Interviewer: The binder covers a surface of a phage baseplate protein from Oceanospirillaceae, where a run of strands lies beside an acidic helix. The binder is an antibody Fv, and numbering is sequential along each chain.

The target: MIGLSRKTGQLLSGWDYFTELAEDALTTQLGSREKRRDYGSRLPELLSRITGDDVLMLAKVYAAQTFVHPPNNLAHFFKADRILAGRHDTGLWLKISGIWQGKPVQFEVSVYANRP

The starting design: VH: DVQLQESGPSLVKPSQTLSLTCSVTGDSIAFRFWSWIRKFPGNRLEYMGFVKQKDRTHYNPSLKSRISITRDTSKNQYYLDLNSVTTEDTATYYCANDDSDYWGQGTLVTVSA VL: DIVLTQSPATLSVTPGNSVSLSCRASQSVDELLHWYQQKSHESPRLLIKYASERLSGIPSRFSGSGSGTDFTLSINSVETEDFGMYFCQQVFDKPITFGGGTKLEIK

Predicted structure:
Amino acid sequence: MIGLSRKTGQLLSGWDYFTELAEDALTTQLGSREKRRDYGSRLPELLSRITGDDVLMLAKVYAAQTFVHPPNNLAHFFKADRILAGRHDTGLWLKISGIWQGKPVQFEVSVYANRP
Amino acid sequence: DVQLQESGPSLVKPSQTLSLTCSVTGDSIAFRFWSWIRKFPGNRLEYMGFVKQKDRTHYNPSLKSRISITRDTSKNQYYLDLNSVTTEDTATYYCANDDSDYWGQGTLVTVSA
Amino acid sequence: DIVLTQSPATLSVTPGNSVSLSCRASQSVDELLHWYQQKSHESPRLLIKYASERLSGIPSRFSGSGSGTDFTLSINSVETEDFGMYFCQQVFDKPITFGGGTKLEIK
């Protein structure tokens, strides 16, 4: 799999491109993309309540749902094994471990309130 | 079977840059997070930082203005640069994966005039 | 920064006896705490991850418990090979931090 990074314009392939696709799905609010309203995740919903008691548990649940949500087209490539969640100054971090094309892999995604 | 090996100078003068290499065999560095950890005299461990996918990094704030961690996936190596060292940077430096189930042997770096 | 306080600093034990090592965090780290052993002239070895998950190959006499701020590493029937330093590490909040260590030594 090959594509251009939205951040750098660099040509990405393989794992790096997959992490770009996964980041986009995890950070895109469901319903917010005009021609793909069933694409994305519920993670941005948590940003308005970042200090709530259940936020980290919900972050893990919503992230797991994102990987199996058929419109996101991630499940064929990646199965999540462990999702860790925490807070940082302006949002949430997620550390995600799993299997990608038969290989154990890890990546981290941040969901920011003011992400450009 | 994953193996990590530190290499670099064992003696660095104050104000210079400490530069270390971690060579990884047995798996590609592209798929995991890779860290530097140091152990001071007196058994104190400090997590210095890590590099992850797309060359993104996270550094211990105590080192933020001085530290750089980079990687070269084609060589399967990652690197530590620590600028403006003092004698307080004398330590054993370890490379490790982020889950910390694989560690290098460690390399003692002494900062002395 | 999250501070991890390990106690005692030194623990002397006769082989065959059981011990518990304490790690206390300055704020909750949920279960995101690891335990390491480091013997003289060796690299740290991960024993327990996420408070209670023993790694494959680690003897069953090692166990971990706790969540939030109070964590315990237990060693049932200490063997001579167990002497050395033990460190806890939190991976909940950045910067990632280690405890000051407990030295386990022969009595």
């Amino acid at each position: 799999m090959i594509g251009l990074s939205r951040k750098t314009g660099q040509l990405l392939s393989g794992w790096d491109y997959f992490t770009e696709l996964a980041e986009d799905a995890l950070t895109t609010q469901l319903g917010s993309r005009e021609k793909r309203r069933d694409y994305g995740s519920r993670l941005p919903e948590l940003l308005s309540r970042i200090t709530g008691d259940d936020v980290l548990m919900l972050a893990k649940v919503y992230a797991a749902q994102t990987f199996v949500h058929p419109p996101n087209n991630l499940a064929h490539f990646f199965k999540a094994d462990r999702i860790l969640a925490g807070r940082h100054d302006t949002g949430l971090w997620l550390k995600i471990s799993g299997i990608w094309q038969g290989k154990p892999v890890q990546f981290e995604v941040s969901v920011y309130a003011n992400r450009p | 079977d994953v193996q990590l090996q530190e290499s670099g100078p064992s003696l660095v003068k104050p104000s210079q840059t400490l530069s270390l290499t971690c060579s990884v065999t047995g798996d590609s560095i592209a798929f995991r997070f890779w860290s530097w950890i140091r152990k001071f005299p007196g058994n104190r461990l400090e997590y210095m930082g890590f590099v992850k996918q797309k060359d993104r990094t996270h550094y211990n704030p105590s080192l933020k203005s001085r530290i750089s961690i980079t990687r070269d996936t084609s060589k399967n190596q990652y690197y530590l640069d620590l600028n403006s060292v003092t004698t307080e940077d004398t330590a054993t430096y370890y490379c490790a994966n982020d889950d910390s189930d694989y560690w290098g042997q460690g390399t003692l770096v002494t900062v002395s005039a | 920064d999250i501070v991890l306080t390990q106690s005692p600093a030194t623990l002397s034990v006769t082989p065959g006896n059981s011990v518990s090592l304490s790690c206390r965090a300055s704020q909750s780290v949920d279960e995101l705490l690891h335990w390491y052993q480091q013997k003289s002239h060796e690299s740290p070895r991960l024993l327990i991850k996420y408070a209670s998950e023993r790694l494959s190959g680690i003897p069953s006499r090692f166990s971990g418990s706790g969540s939030g701020t109070d964590f315990t590493l237990s060693i049932n029937s200490v063997e001579t090979e167990d002497f050395g330093m033990y460190f806890c590490q939190q991976v909940f909040d950045k910067p990632i931090t280690f405890g000051g260590g407990t030295k386990l030594e022969i009595k």

How do they meet?

Designer: VH faces the target's W15 to E23 helix and the strand residues from K95 to E108. VL lies over the target's L56, R82 and L84. The structures and binding effects are all computed, so they may be mistaken.

Interviewer: With the starting design as our reference, assume VH F33Y/VL F92Y is introduced. Is binding predicted to drop?

Designer: Yes, sharply. In CDR-H1, F33 rests against the target's K95, Q106, F107 and E108. Tyrosine hydrogen-bonds to the E108 backbone but leaves K95 and Q106. In CDR-L3, Y92 trades the target's L56 for G86 and W93. VH Q53 also loses F107 and the E108 backbone, and VH K54 loses E20, so the added hydroxyls may unsettle neighboring contacts.

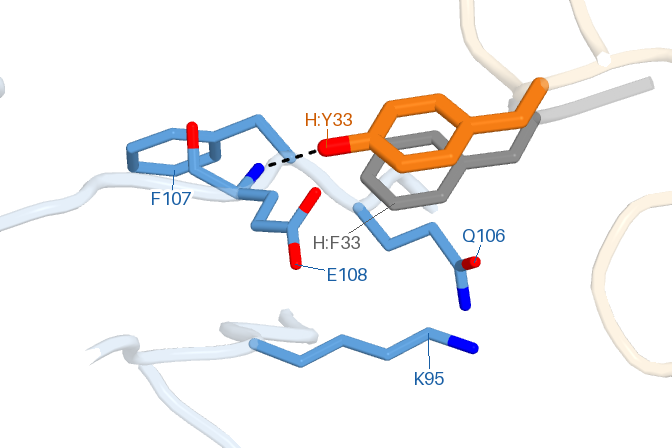
VH F33Y with target K95, Q106, F107 and E108, showing the old side chain in gray, the new in orange and target residues in blue. In every panel, a dashed line is a polar contact in that particular model; a bond that most other predictions lack is treated as absent in the text.

Interviewer: Evaluate the effect of VH A30W/F31W on affinity.

Designer: Predicted affinity decreases. In CDR-H1, A30 only grazes the target's W15, whereas W30 lies against W15 and D16. W31 keeps phenylalanine's partners, W15, W100, K103 and V105, and its backbone hydrogen bond with Q106. The contacts don't explain the decline.

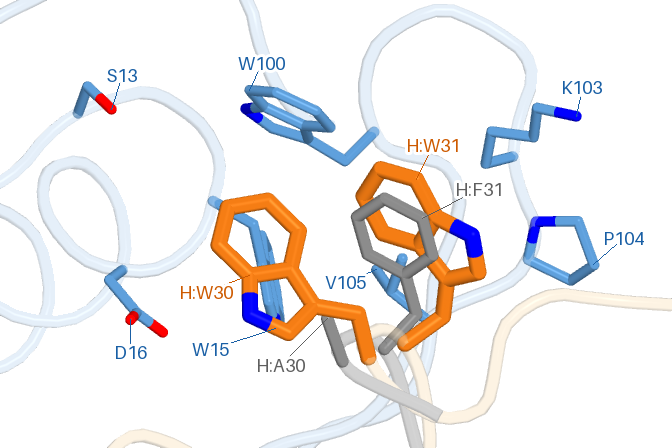
VH A30W/F31W with target W15, D16, W100, K103 and V105.

Interviewer: Tell me whether the VH F31Y/K54T mutant gains or loses affinity.

Designer: It is predicted to lose affinity. Y31 keeps most of the old contacts but misses the target's W100. In CDR-H2, K54 touches the target's D16 and forms salt bridges with E20 and E23, while short, neutral threonine holds none of them. VH Q53 loses T19 and VH R56 loses E23, suggesting a looser grip on the acidic helix.

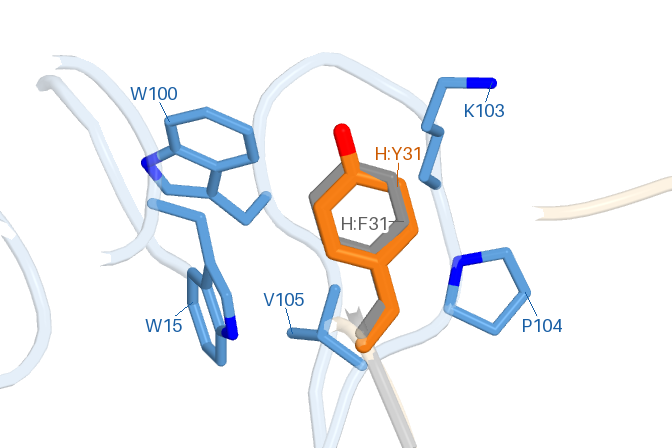
VH F31Y with target W15, W100, K103 and V105.

Interviewer: Does VH R56K/VL D30F improve the fit at the interface?

Designer: No, modelled binding worsens. In CDR-H2, R56 pairs with the target's E23, though close to the positive K7. Lysine finds no lasting partner, and VH K54 loses E20. In CDR-L1, F30 settles against the target's L56, which aspartate only brushed, but that apparently isn't enough.

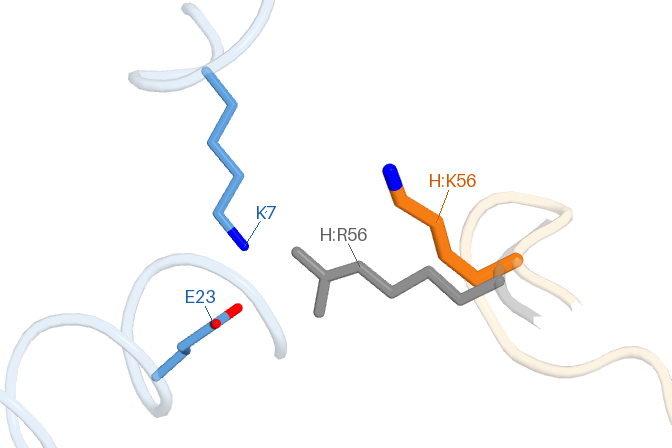
VH R56K with target K7 and E23.

Interviewer: Suppose we pair that swap differently, as VH A30E/R56K. Should binding fall?

Designer: No, it's predicted to stay about level. K56 again gives up the target's E23 and escapes K7, while E30 makes fuller contact with W15 than alanine. Either that salt bridge is dispensable or the changes offset each other.

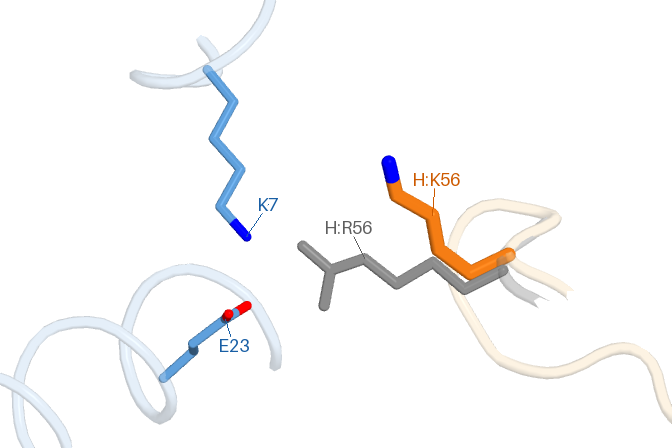
VH R56K with target K7 and E23.

Interviewer: What effect does VH R56L/D99L have?

Designer: Expected affinity decreases. In CDR-H3, D99 forms a salt bridge with the target's K95 and a hydrogen bond to Q106. Leucine can do neither, and L56 on VH likewise gives up the target's E23. VH Q53 also loses F107 and the E108 backbone. These sites seem poorly suited to nonpolar side chains.

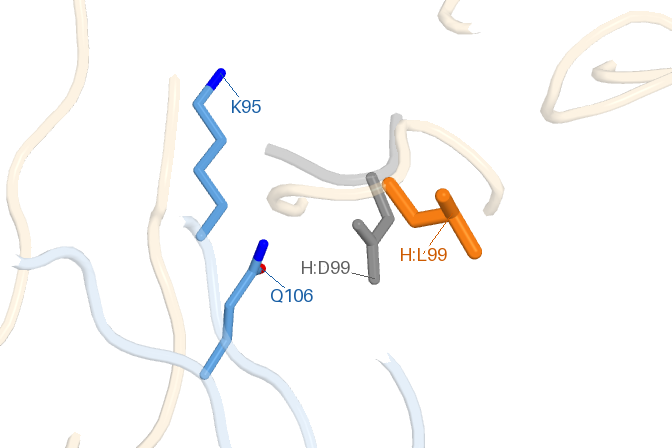
VH D99L with target K95 and Q106.

Interviewer: Does VH F31P/D98N gain or lose affinity?

Designer: It loses, by prediction. Proline keeps the target's W15, V105 and the Q106 backbone bond, but lacks the ring's reach to W100 and K103. In CDR-H3, N98 reduces a salt bridge with the target's K95 to a neutral hydrogen bond. Either could cost binding, despite a new salt bridge from VH R71 to D16.

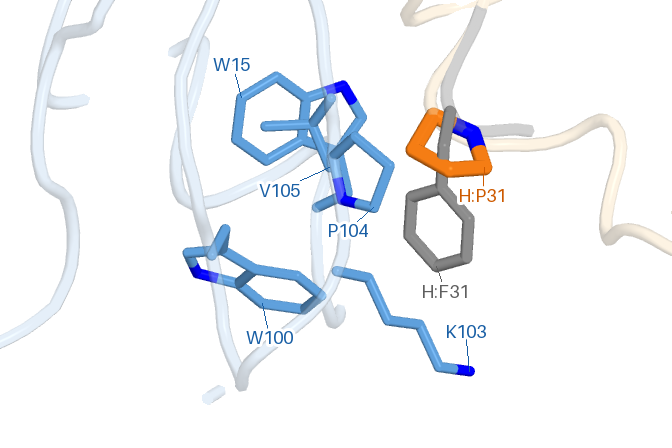
VH F31P with target W15, W100, K103 and V105.

Interviewer: Does VH F50Y/D99Y improve complementarity?

Designer: No, predicted binding worsens. In CDR-H2, Y50 hydrogen-bonds to the target's E108, which phenylalanine hardly reached. Y99 lies against K95 and Q106 but gives up aspartate's salt bridge and hydrogen bond. Covering those residues is probably a poor substitute for matching their charge and polarity.

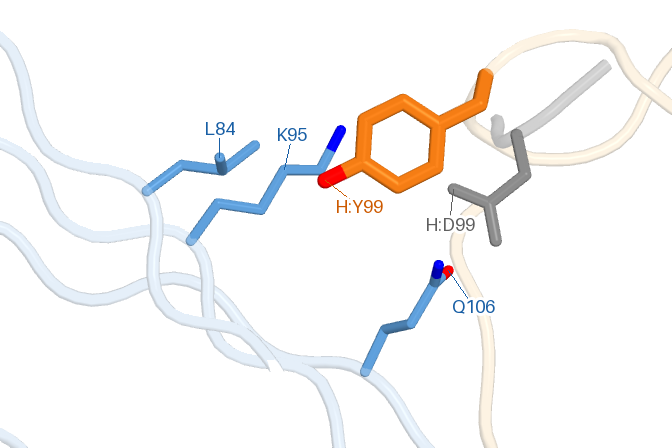
VH D99Y with target L84, K95 and Q106.

Interviewer: Assume VH K54L/VL L32I goes in. Is binding expected to drop?

Designer: No, it's expected to hold roughly steady. L54 gives up the salt bridges to the target's E20 and E23 but leans on L12 and D16, and VH R71 pairs with D16. In CDR-L1, I32 keeps leucine's contact with the target's L84. The new contacts may compensate, so a charge at VH 54 doesn't look essential.

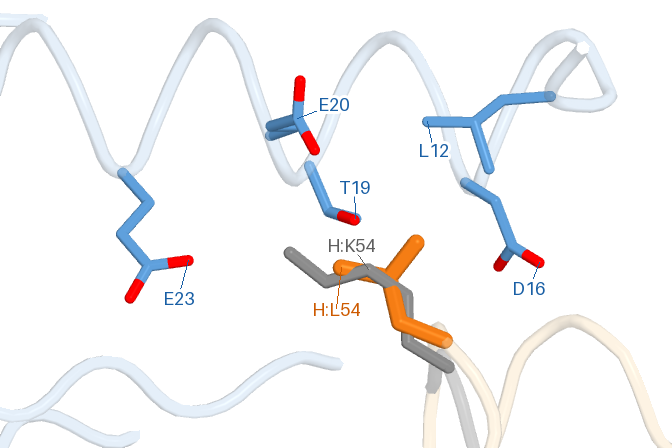
VH K54L with target L12, D16, E20 and E23.

Interviewer: How does VH F31V/F33G affect affinity?

Designer: Computed affinity decreases. Valine, like proline, keeps the target's W15 and V105 but misses W100 and K103. Glycine has no side chain to cover K95, Q106, F107 and E108. VH R32 gains a hydrogen bond to the P104 backbone, but losing so much packing likely outweighs it.

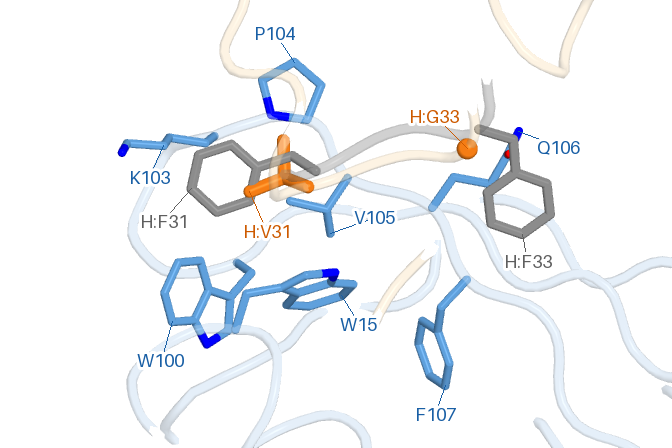
VH F31V/F33G with target W15, W100, K103, V105, Q106 and F107.

Interviewer: Tell me whether VH F31Y/R32K gains or loses.

Designer: It gains predicted affinity and becomes the reference. Y31 retains all of phenylalanine's contacts, this time including the target's W100. In CDR-H1, K32 lies against P104 and Q106, which arginine only skimmed, perhaps because lysine's slimmer tip fits more easily. F31Y also appeared in a poorer mutant, so the partner swap seems to matter, but neither is tested alone.

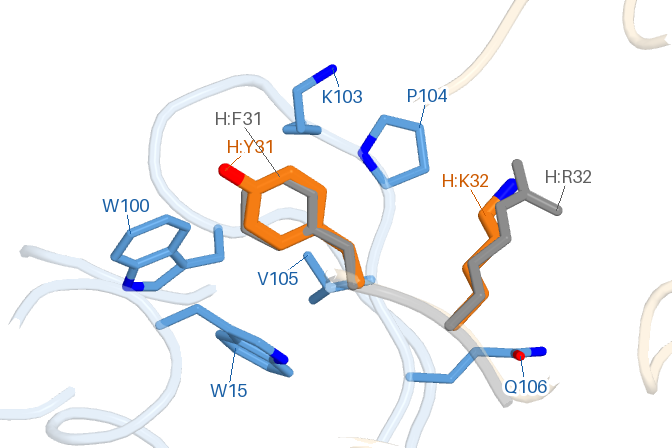
VH F31Y/R32K with target W15, W100, K103, P104, V105 and Q106.

Interviewer: Does VH K32Y/VL E53N improve on that reference?

Designer: No, modelled binding worsens. Y32 adds the target's V105 and a hydrogen bond to the P104 backbone, and VH D27 pairs with K103. However, VH F33 loses K95, and in CDR-L2, N53 gives up glutamate's salt bridge with the target's R82. That lost charge pair is a plausible cause.

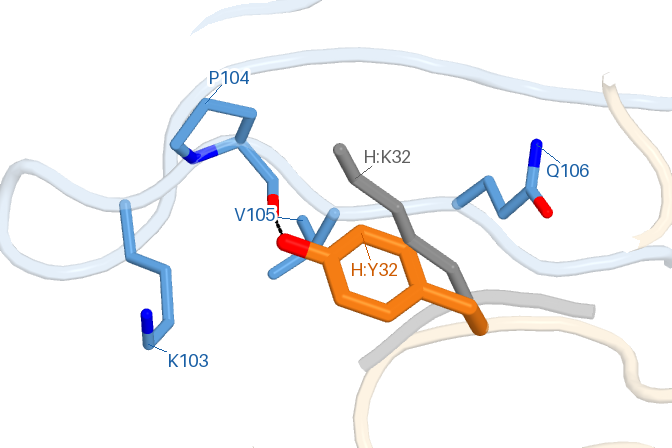
VH K32Y with target K103, P104, V105 and Q106.

Interviewer: Say we introduce VH D99H/VL K94R. Is binding predicted to drop?

Designer: Yes, it's predicted to drop. H99 keeps the hydrogen bond to the target's Q106 but loses the K95 salt bridge. In CDR-L3, R94 preserves lysine's pairing with E108 and touches W93, while VL L32 and F92 lose their contacts with W93. Every replacement of D99 removes the charge facing K95, which may be the common problem.

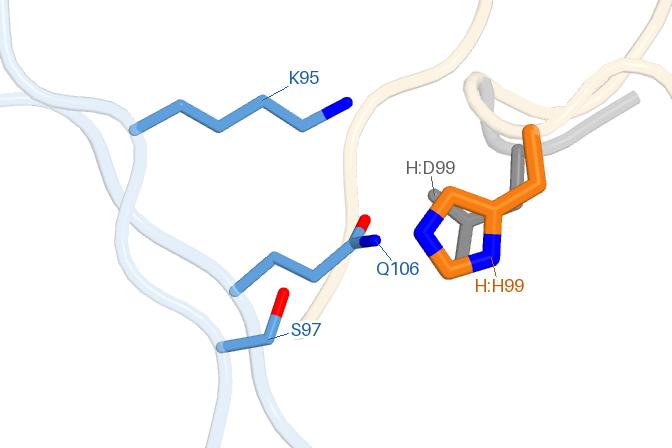
VH D99H with target K95, S97 and Q106.

Interviewer: Evaluate VH D27M/K32W.

Designer: There is no discernible effect on predicted affinity. In CDR-H1, neither aspartate nor methionine at 27 holds the target. W32 keeps P104 and Q106, adding V105 and a hydrogen bond to Q106. The position appears to accept a large ring without clear benefit.

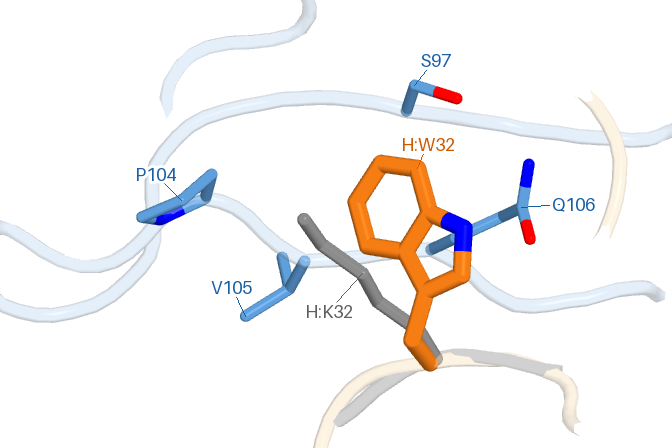
VH K32W with target P104, V105 and Q106.

Interviewer: Is VH K32S/R56P a gain or a loss?

Designer: A predicted loss of affinity. Serine still touches the target's Q106 but falls short of P104, and proline gives up the salt bridge with E23. VH F33 also loses Q106, and VH Q53 loses F107. The shorter side chain or the stiffer loop could be responsible.

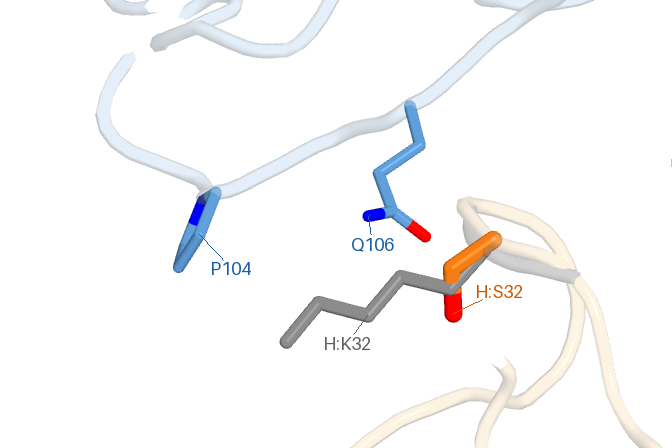
VH K32S with target P104 and Q106.

Interviewer: Does VH S28E/A30E make a better match?

Designer: Yes, predicted binding improves, and this becomes the reference. In CDR-H1, S28 has no stable partner, whereas the longer, negative glutamate forms a salt bridge with the target's K103. E30 only grazes W15, as alanine did. The new charge pair is the likelier explanation, though the swaps come together.

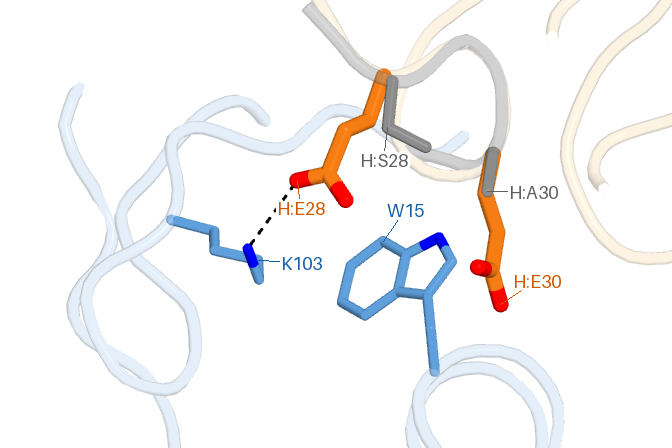
VH S28E/A30E with target W15 and K103.

Interviewer: Assume VH F33I/K54R is added. Should binding fall?

Designer: No, it's predicted to rise, so the reference takes both swaps. I33 keeps the target's Q106, F107 and E108 while releasing K95. In the outgoing reference, K54 engages D16 and E23. Arginine loses the backbone bond to D16 but still touches it, keeps E23, pairs with E20 and hydrogen-bonds to T19. Its broad charged tip may suit these clustered acids.

Elsewhere, VH K52 gains a hydrogen bond to the E108 backbone, and VH E30 gains a backbone hydrogen bond to W15, though it now sits near the negative D16. VH R56 loses E23.

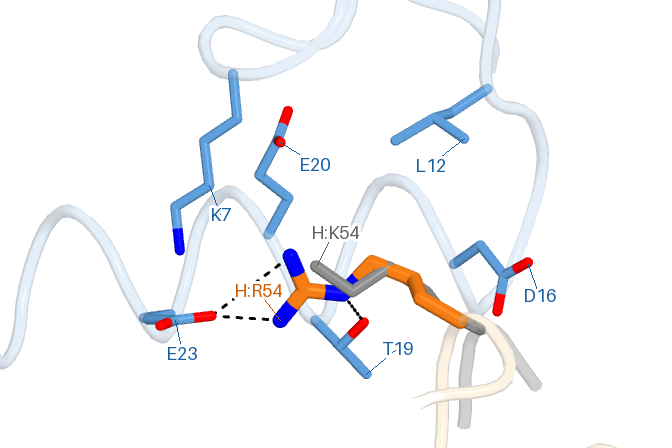
VH K54R with target D16, T19, E20 and E23.

Interviewer: What is the effect of VH D98K/VL L32F?

Designer: Predicted affinity decreases. K98 replaces a salt bridge to the target's K95 with a neighboring positive charge. VL F32 presses against the target's L84, where leucine now only skims L84, A85 and W93. Repulsion probably outweighs the closer packing.

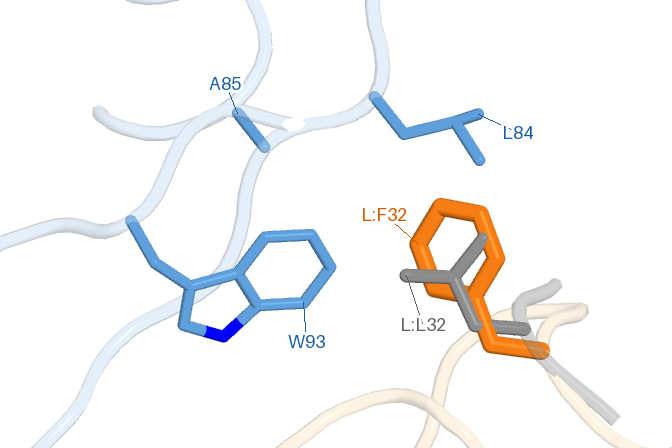
VL L32F with target L84, A85 and W93.

Interviewer: Which design comes out best overall?

Designer: The one carrying VH S28E/A30E/F31Y/R32K/F33I/K54R, with VL unchanged. It is predicted to bind far better than the start, with a confidently modelled interface.

Its sequence: VH: DVQLQESGPSLVKPSQTLSLTCSVTGDEIEYKIWSWIRKFPGNRLEYMGFVKQRDRTHYNPSLKSRISITRDTSKNQYYLDLNSVTTEDTATYYCANDDSDYWGQGTLVTVSA VL: DIVLTQSPATLSVTPGNSVSLSCRASQSVDELLHWYQQKSHESPRLLIKYASERLSGIPSRFSGSGSGTDFTLSINSVETEDFGMYFCQQVFDKPITFGGGTKLEIK

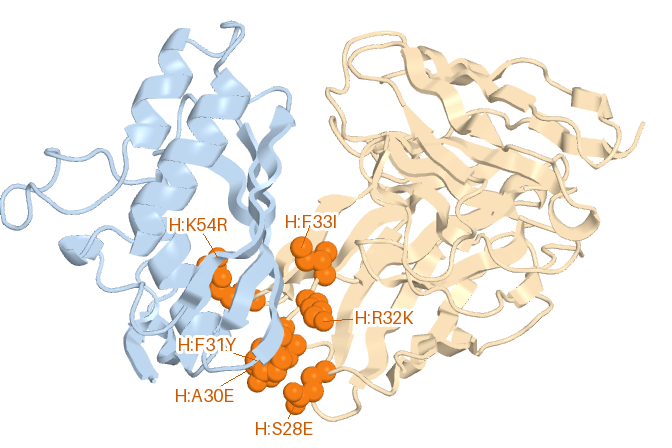
The final complex, with the target in pale blue, the binder in pale orange and side chains that differ from the start as orange spheres.

Interviewer: So what does this target want from a binder?

Designer: The predictions favor a CDR-H1 fitted along the target's K103 to E108 strand. That means phenylalanine or tyrosine at VH 31 against W15, W100 and V105, a side chain at VH 32 long enough to lie along the strand, and a hydrophobic one such as isoleucine at VH 33.

Around that core, they favor matched charges. Acids at VH 28, VH 98 and 99, and VL 53 meet the target's K103, K95 and R82, respectively. Lysines at VH 52 and VL 94 meet E108, and arginine at VH 54 meets E20 and E23. VH Q53 bonds to the E108 backbone, while VL Y50 and F92 cover the target's L84 and L56.

They disfavor removing or reversing the acids facing K95, shrinking VH 31 or stripping VH 33 to glycine. Extra aromatic bulk brings no reliable gain, and the mutant with tyrosines at VH 33 and VL 92 fares worst. Because every swap comes paired with another, these single-position preferences remain inferences.